# Nanobody design against an actinomycete acyl carrier protein

The target is an acyl carrier protein from Actinomycetes; the sequence shown may be one domain of a larger protein.

Target, numbered sequentially: MSGPLVAPGREDVIALLAQQGECAPEDVGERIDSLQLAWLVHAVEERYGVRLDLDDDALEAMDSVAGAVDVLERALAAVPPGGSGS

Starting nanobody, the first parent sequence, also numbered sequentially: EVQLVESGGGLVQPGGSLRLSCAASDYTVTFPIMGWYRQAPGKGREFVAAIYSDGRTDYADSVKGRFTISRDNSKNTVYLQMNSLRAEDTAVYYCAAVRVDGGPTSYWGQGTQVTVSS

The predicted pose of the binder on its target:
């Protein structure tokens, strides 16, 4: 029942940012600041058990929720599936 | 348990200065980034400034040239020097940090009030 990694969608990114901000999802704006970006990258790495190797262009594109969704989708697709625990 | 403790808020006249400090309670925790947000009554929380452990900084446009963020990694403390203060800077200022050892965790201080009033 396992398949390829499923990247976080828009609602998932908003939920992660709301967790960082300790706020309601409706209070999460489209723009992503440096603390939110650091949180989001590390949260995704922990969730998927991977290391994201994002270059400066990718990080600049992650200045919005839409950009973060696109970048994370591409970055996770490039990571080989890790050995998973059952 | 890690806590962030802010200090240095107060009442100041326009054009004045304040320096905020925020110290983490546990020196062994690693924060790749620390920073400040602010929230005025009835408004959303606004990013102010951030500083990475390597000293790189980022500022909101509204504070560039007036505010300076710095940190002391040996004390896990971040500072915000606020110069040329304006009424629009009136807000509760919150320290925030991201921890990475043992998994990413976000930390927030209790907030310190800054009031700029003539």
């Amino acid at each position: 029942m396992s398949g390829p990694l499923v990247a976080p969608g828009r609602e998932d990114v908003i939920a992660l940012l709301a967790q960082q901000g300790e706020c309601a999802p409706e209070d999460v704006g489209e723009r992503i600041d440096s603390l939110q970006l650091a949180w989001l990258v590390h949260a995704v790495e922990e969730r998927y058990g991977v290391r994201l190797d994002l270059d400066d262009d990718a990080l600049e594109a992650m200045d919005s929720v839409a950009g973060a969704v696109d970048v994370l989708e591409r970055a996770l697709a490039a990571v080989p599936p890790g050995g998973s625990g059952s | 348990e890690v806590q962030l403790v802010e200090s240095g808020g107060g009442l100041v006249q326009p054009g004045g200065s304040l320096r905020l400090s925020c110290a983490a309670s546990d020196y062994t925790v690693t924060f790749p980034i620390m920073g400040w947000y602010r929230q005025a009554p009835g408004k959303g929380r606004e990013f102010v400034a951030a500083i990475y452990s390597d000293g790189r900084t980022d500022y909101a446009d509204s504070v560039k040239g007036r505010f300076t963020i710095s940190r002391d990694n040996s004390k896990n403390t971040v500072y915000l020097q606020m110069n040329s203060l304006r009424a629009e800077d009136t807000a509760v200022y919150y320290c925030a940090a991201v921890r990475v050892d043992g998994g990413p965790t976000s930390y927030w201080g209790q907030g310190t009030q800054v009031t700029v009033s003539s």

No binding was measured for anything on this page: the structures and the outcomes are all computed predictions.

## Trial 1: P104V

Swapped into the parent sequence, the P104V mutation was predicted to impair binding to the target, and by a wide margin. The parent sequence therefore stayed as it was. P104 sits in CDR3, where it packed against W39, H42, A43 and E46 on a helix of the target. V104 kept the first three of these contacts but lost E46. Further along the binder, framework residue W108 also lost its packing on the target's G21 and E22. Both residues are compact and nonpolar, so side-chain chemistry alone does not account for so large a drop; the lost W108 contacts may be part of it.

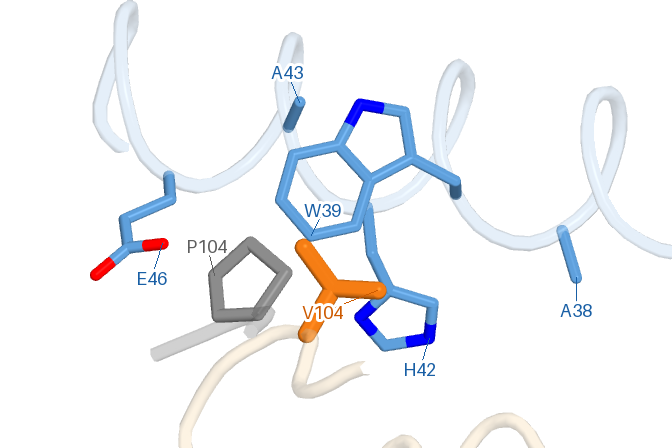
P104V, with the old side chain in gray, the new one in orange and the target's A38, W39, H42, A43 and E46 in blue. Throughout, dashed lines are the polar contacts of just the one model drawn; a bond that most other predictions lack is treated as absent in the text.

## Trial 2: I33G

Versus the parent sequence, I33G was predicted to bind worse, and it was not carried forward. I33, in CDR1, had packed on the target's S34 and L35. Glycine has no side chain to do that, and only a marginal contact with L35 was left. Y52 in CDR2 partly made up for it with new hydrogen bonds to S34 and to the backbone of S34 and L35. Two CDR3 contacts disappeared as well: P104 with the target's H42, and S106 with its W39. The likely reason for the decline is the loss of a greasy side chain beside L35, which the new polar contacts did not offset in the prediction.

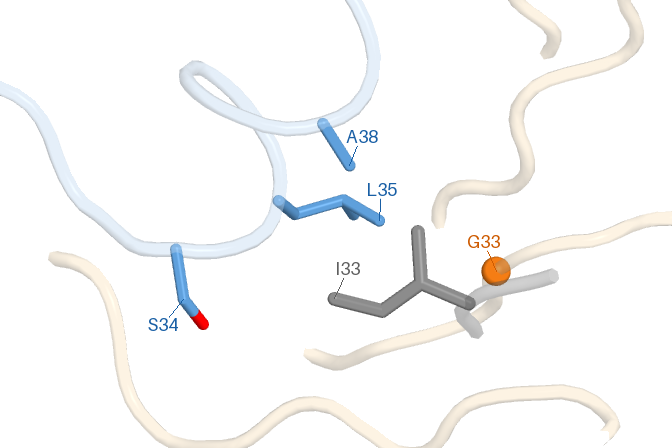
I33G beside the target's S34, L35 and A38.

## Trial 3: A97M with P104K

The variant carrying A97M and P104K was expected to lose a large amount of affinity for the target, so the parent sequence was kept. Both positions are in CDR3. A97 had only grazed the target's L35, while P104 packed on W39, H42, A43 and E46. The model could not place either new side chain reliably, so there are no new contacts to compare. One plausible problem is that K104 brings a long, charged chain to a spot where a compact nonpolar residue had met W39 and A43. The two mutations were not separated, so the share of each is unknown.

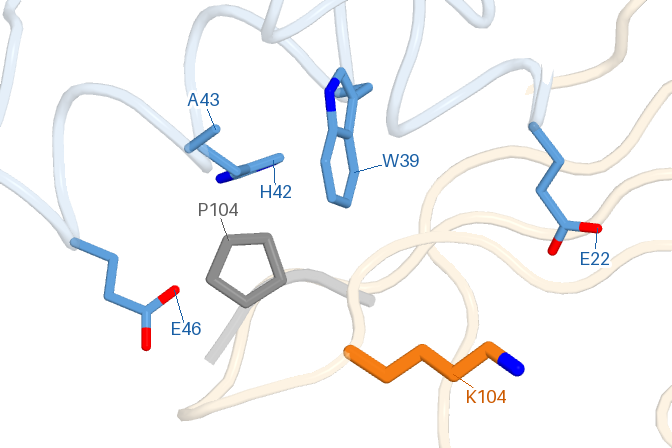
P104K laid onto the earlier design's pose, near the target's E22, W39, H42, A43 and E46.

## Trial 4: Y52R with P104T

Binding-wise, the variant with Y52R and P104T was predicted to be strongly impaired, and the parent sequence remained in place. Y52, in CDR2, had packed on the target's S34; P104 had its usual four partners, W39, H42, A43 and E46. With both residues changed, the binder had no dependable predicted placement. Each mutation makes its position more polar, by a positive charge at 52 and a hydroxyl at 104, which may suit these packing contacts poorly. The trial cannot say which of the two mattered more.

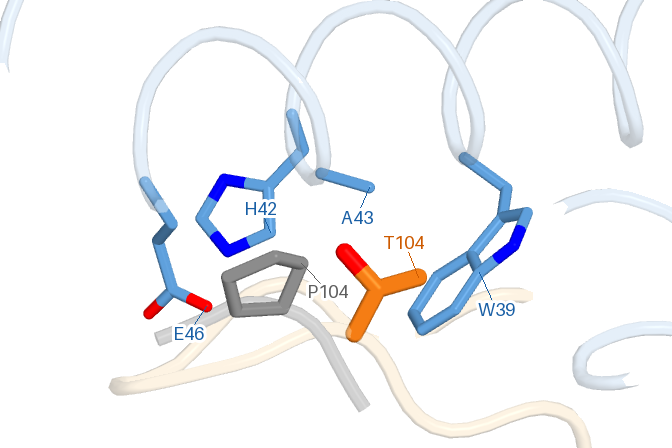
P104T near the target's W39, H42, A43 and E46.

## Trial 5: Y52F with P104V

Status of Y52F with P104V: predicted affinity clearly improved over the parent sequence. The double mutant became the new parent sequence. V104 packed on the target's W39, H42 and E46, giving up A43, and its own backbone formed a hydrogen bond to E46. I33 also reached the target's A38. F52, by contrast, showed no lasting contact with the target, whereas Y52 had packed on S34.

P104V alone had been predicted to do much worse in Trial 1, so its effect evidently depends on what surrounds it. Y52F removes a hydroxyl and leaves the aromatic ring, but it was not tried alone, and the gain belongs to the pair.

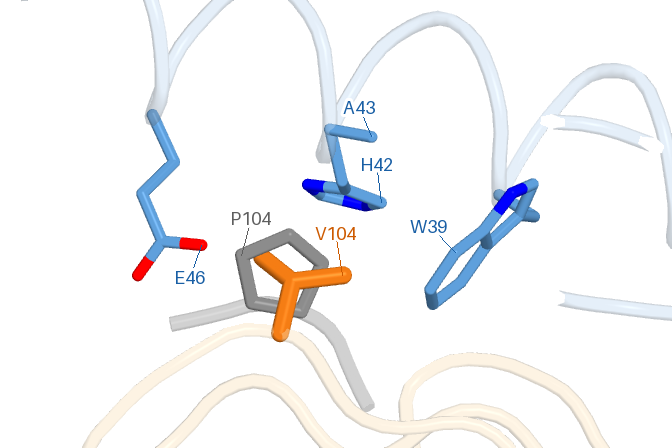
P104V near the target's W39, H42, A43 and E46.

## Trial 6: S106A

Swapped into the parent sequence, the S106A mutation was predicted to impair binding to the target severely, and it was dropped. S106 lies near the end of CDR3. Its side chain had made a hydrogen bond to the backbone of the target's Q20, and it also packed on Q20 and W39. For the alanine variant the model gave no trustworthy arrangement at the interface. Alanine is close to serine in size but has no hydroxyl, so the missing hydrogen bond is the likeliest cause.

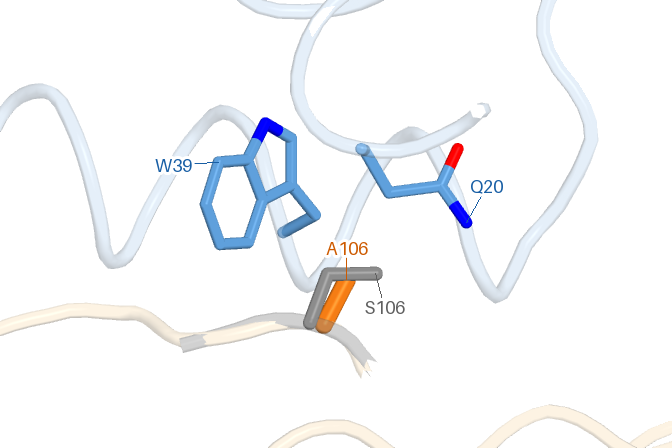
S106A laid onto the earlier design's pose, near the target's Q20 and W39.

## Trial 7: T105Y with S106V

Versus the parent sequence, the combination of T105Y and S106V was predicted to bind much worse, and the parent sequence was retained. These neighbors in CDR3 had played unequal parts: T105 only skimmed the target's W39, while S106 hydrogen-bonded to the backbone of Q20 and packed on Q20 and W39. Neither replacement could be placed with confidence. Valine cannot make the serine's side-chain hydrogen bond, and tyrosine is far bulkier than threonine. Either change could have hurt, and the trial does not separate them.

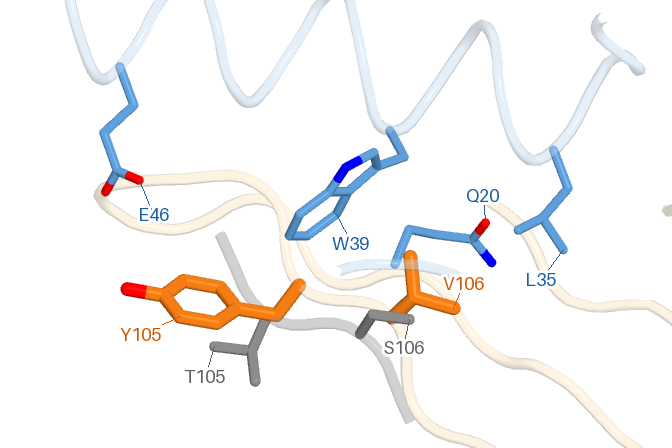
T105Y and S106V laid onto the earlier design's pose, near the target's Q20, L35, W39 and E46.

## Trial 8: G103W with S106G

The variant with G103W and S106G was expected to lose much of its affinity for the target, so neither mutation was kept. G103 had made only slight contact with the target's E46. S106 held the side-chain hydrogen bond to the backbone of Q20, along with packing on Q20 and W39. No reliable pose came out for the pair. Glycine at 106 cannot supply that hydrogen bond, while tryptophan at 103 adds a great deal of bulk where there had been no side chain. Both are reasonable suspects, and neither was isolated.

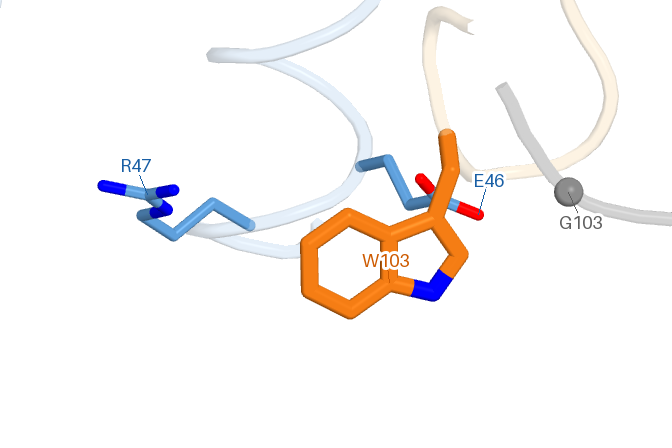
G103W laid onto the earlier design's pose, near the target's E46 and R47.

## Trial 9: T105W

Binding-wise, the T105W variant was predicted to be greatly impaired, and the parent sequence did not change. Despite its size, W105 touched the target's W39 no more firmly than T105 had. Next to it in CDR3, V104 lost both its backbone hydrogen bond to the target's E46 and its packing on that residue. A large aromatic side chain that gains no contact of its own probably disturbs its neighbors, which would fit the pattern seen here.

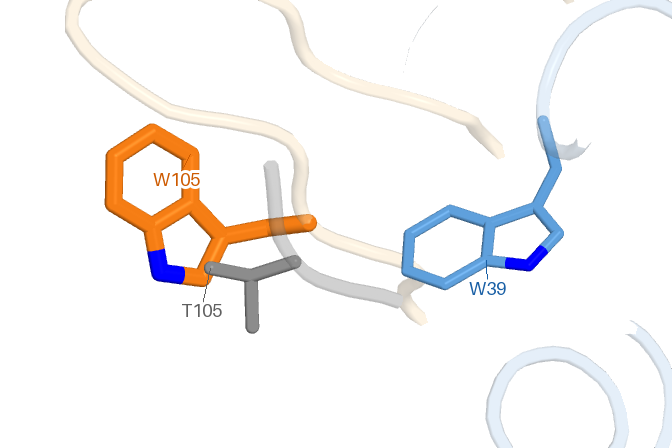
T105W near the target's W39.

## Trial 10: M34R

Status of M34R: predicted affinity about the same as that of the parent sequence, which was kept. M34, in CDR1, had only a faint contact with the target's L35, and R34 had the same. The one recorded difference was at V98 in CDR3, which no longer packed on L35. Trading a greasy side chain for a positively charged one is a drastic change, so the flat result suggests that this position contributes little to the interface.

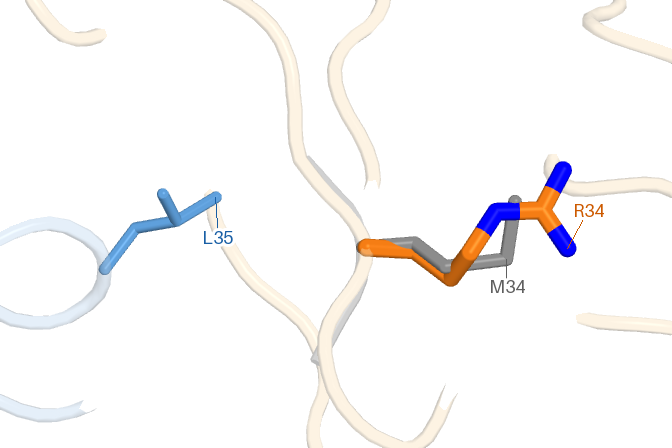
M34R near the target's L35.

## Trial 11: I33V with S106P

Swapped into the parent sequence, I33V and S106P together were predicted to impair binding to the target, and they were not carried forward. V33 still packed on the target's L35 and A38 but lost S34. P106 still packed on Q20 and W39 but lost the hydrogen bond to the Q20 backbone. Elsewhere, F47 gained packing on L35, V98 lost it, and the V104 backbone hydrogen bond to E46 was gone. Proline has no hydroxyl with which to replace serine's hydrogen bond, a likely contributor, though the slightly shorter side chain at 33 may also have cost something.

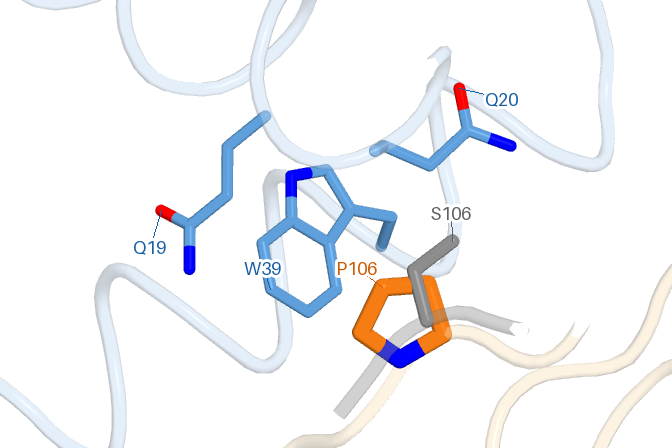
S106P near the target's Q19, Q20 and W39.

## Trial 12: P32I

Versus the parent sequence, P32I was predicted to bind better, and it was carried forward into a new parent sequence. P32, in CDR1, had just brushed the target's H42. I32 brushed both H42 and A38, which is only a small increase. Meanwhile I33 lost its packing on A38, and V104 lost its packing on E46. On balance the contacts do not explain the gain. Since this was a single mutation, the improvement can at least be assigned to it, even if its origin stays unclear.

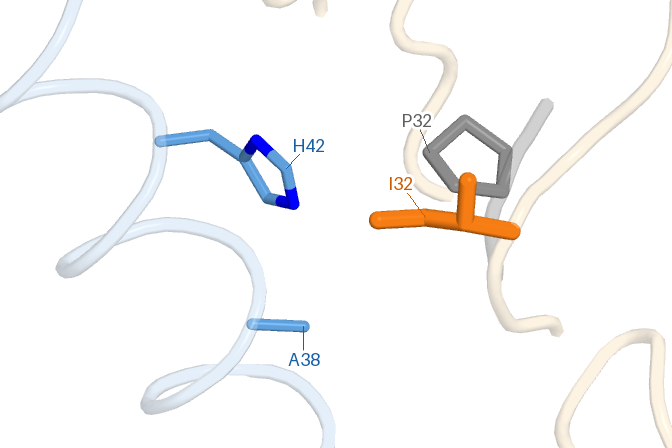
P32I near the target's A38 and H42.

## Trial 13: G35P with V100E

The variant with G35P and V100E was expected to lose affinity for the target by a wide margin, leaving the parent sequence in place. G35, in CDR1, had barely met the target's L35, whereas V100, in CDR3, packed on H42. Neither new residue had a reliable predicted position. Glutamate puts a negative charge where a nonpolar side chain had packed, and that is one likely difficulty. Proline at 35 could equally have contributed, because the mutations were tested only together.

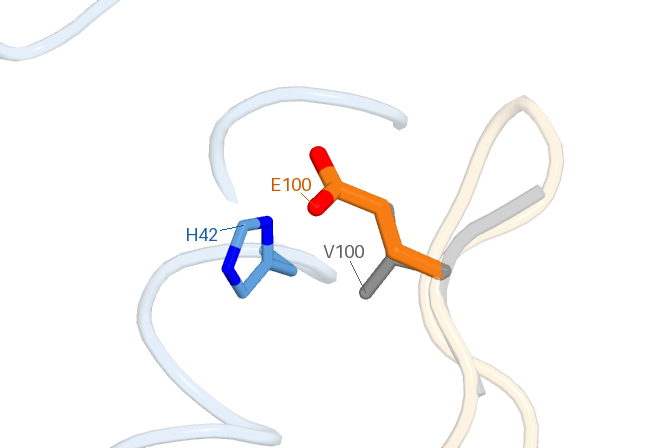
V100E laid onto the earlier design's pose, near the target's H42.

## Trial 14: S106A

Binding-wise, the S106A variant, now tested in the newer parent sequence, was again predicted to be strongly impaired, and serine was kept. This time the model did place the residue. A106 still packed on the target's Q20 and W39, but the hydrogen bond to the Q20 backbone was missing. Among the other contacts, A50 in CDR2 gained packing on L35 while V98 lost it. With the packing at 106 preserved, the missing hydroxyl stands out as the probable cause.

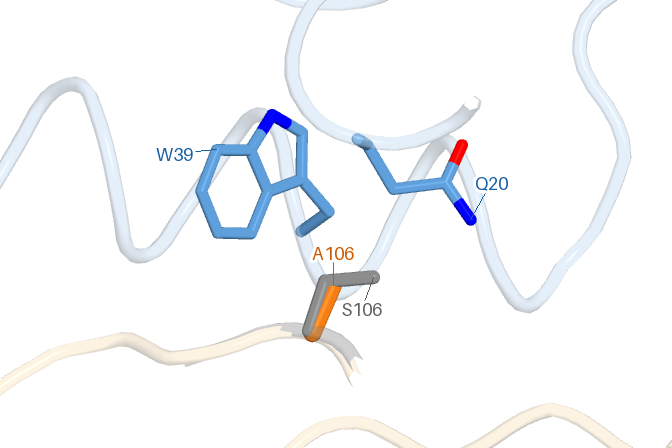
S106A near the target's Q20 and W39.

## Trial 15: V100E with V104P

Status of V100E with V104P: predicted affinity greatly diminished versus the parent sequence, which was retained. V104P restored the residue found in the starting design. P104 packed only on the target's W39, where V104 had also packed on H42 and A43. E100 was left with a glancing contact to H42 in place of V100's packing. A50 gained L35 and V98 lost it. A charged residue at 100 may be a poor substitute for a greasy one, but the reduced contacts at 104 could matter just as much.

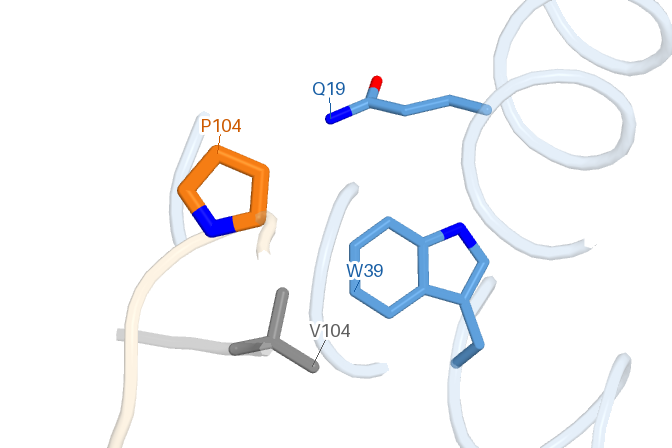
V104P, with the old binder laid onto the new pose, near the target's Q19 and W39.

## Trial 16: V100N

Swapped into the parent sequence, the V100N mutation was predicted to impair binding to the target heavily, and it was rejected. N100 only grazed the target's H42, and the whole binder shifted in its predicted pose. V98 lost its packing on L35 and W39, and V104 lost A43, while A50 gained L35. Asparagine is polar and carries no charge, so the result suggests that position 100 needs a nonpolar side chain, and not merely an uncharged one.

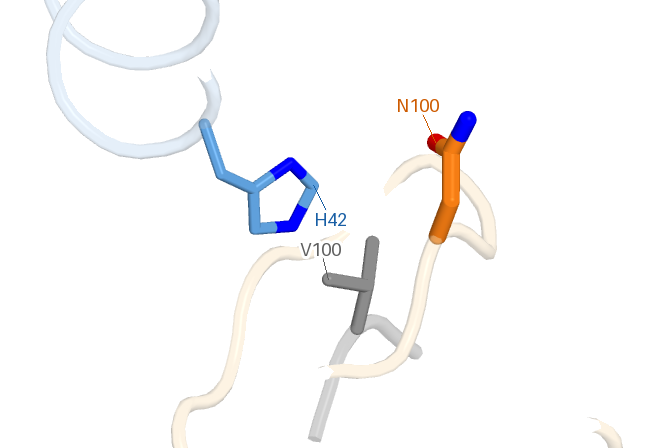
V100N near the target's H42.

## Trial 17: I33L

Versus the parent sequence, I33L was predicted to bind much worse, and isoleucine was kept. L33 still packed on the target's L35 but no longer on S34. Isoleucine and leucine are equally greasy and have the same number of atoms, differing only in where the chain branches. The drop therefore probably reflects shape, with the isoleucine form fitting better between S34 and L35.

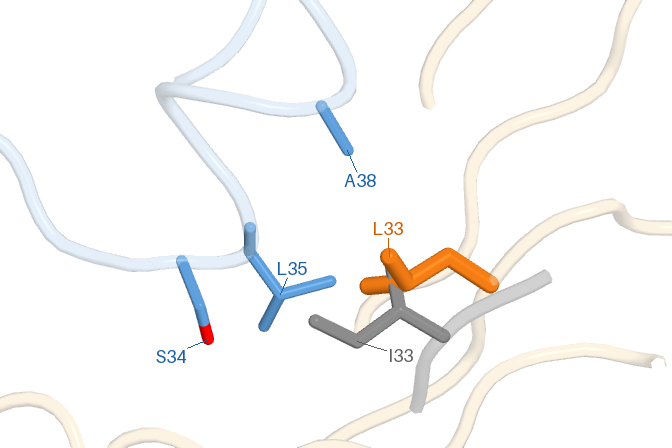
I33L near the target's S34, L35 and A38.

## Trial 18: I32P with V104I

The variant with I32P and V104I was expected to lose a large amount of affinity for the target, and the parent sequence was kept. I32P undid the mutation from Trial 12, giving up a residue that had lightly touched A38 and H42. V104 had been packing on W39, H42 and A43. No dependable pose was obtained for the double mutant. Isoleucine is slightly larger than valine and may not fit as well at 104, but the reversal at 32 clouds that reading.

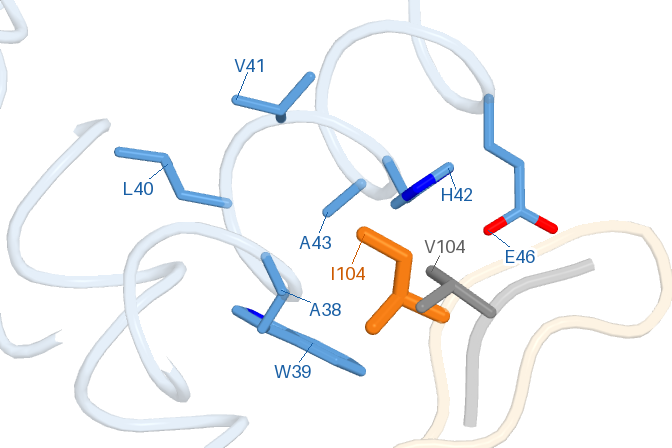
V104I laid onto the earlier design's pose, near the target's A38, W39, L40, V41, H42, A43 and E46.

## Trial 19: V98Y

Binding-wise, the V98Y variant was predicted to be badly impaired, and the parent sequence stood. Y98 actually gained contacts: it kept L35 and W39 of the target and added packing and a hydrogen bond to Q20. Y37 also gained a hydrogen bond to Q20, F47 packed on L35, and I33 reached A38. Against that, S106 lost its hydrogen bond to the Q20 backbone, and both I33 and F52 lost S34. The much larger side chain probably pushed established contacts out of place.

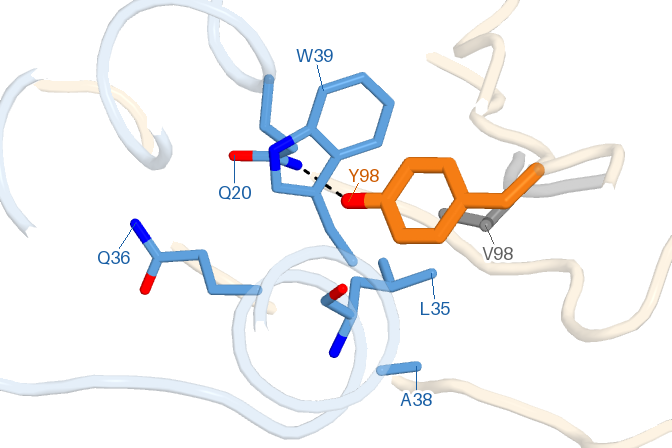
V98Y near the target's Q20, L35, Q36, A38 and W39.

## The final design

The best design overall was the parent sequence set in Trial 12, which carries P32I, Y52F and P104V. It was predicted to bind far better than the starting design, with a confidently modelled interface.

Final sequence: EVQLVESGGGLVQPGGSLRLSCAASDYTVTFIIMGWYRQAPGKGREFVAAIFSDGRTDYADSVKGRFTISRDNSKNTVYLQMNSLRAEDTAVYYCAAVRVDGGVTSYWGQGTQVTVSS

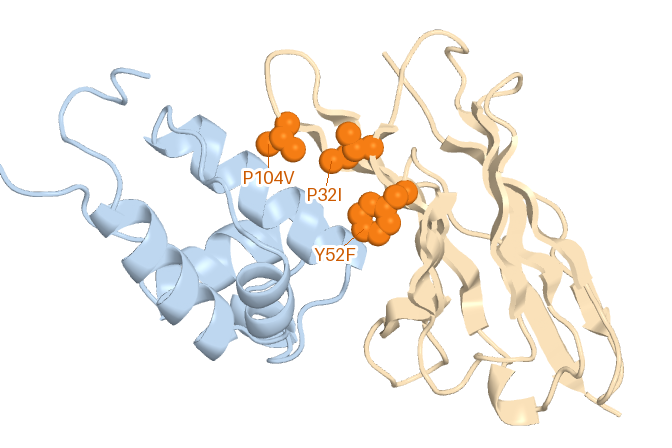
The whole final complex, with the target in pale blue, the binder in pale orange and the side chains that differ from the start as orange spheres.

## What this target wants from a binder

The predictions favor a nonpolar core set around the target's L35, W39, H42 and A43, with a few precise polar contacts at its edge.

At position 33, isoleucine did best. Glycine and leucine were each worse alone, and valine was worse alongside S106P; all three lost the packing on S34. Valine is favored at 98, where tyrosine was costly despite its added contacts. It is also favored at 100, where asparagine failed alone and glutamate failed in two pairs.

Position 106 calls for serine. Alanine was much worse in two different parent sequences, and valine, glycine and proline all fell short in combinations. None of them can make the side-chain hydrogen bond to the backbone of Q20.

Position 104 depends on context. Valine was poor alone in the starting design but part of the improved pair with Y52F, whose own effect is unknown. Lysine, threonine and isoleucine appeared only in losing pairs, as did the return to proline. At 32, isoleucine was favored over proline for reasons the contacts do not show.

Large aromatic residues are best avoided at 105: tryptophan failed alone and tyrosine failed in a pair. Position 34 looks tolerant, since arginine changed little there. Y37, R45, F47, D58 and W108 also touch the target in the final model, with Y37, R45, D58 and W108 forming hydrogen bonds. None of these five was mutated, so keeping them is a cautious choice that the trials did not test.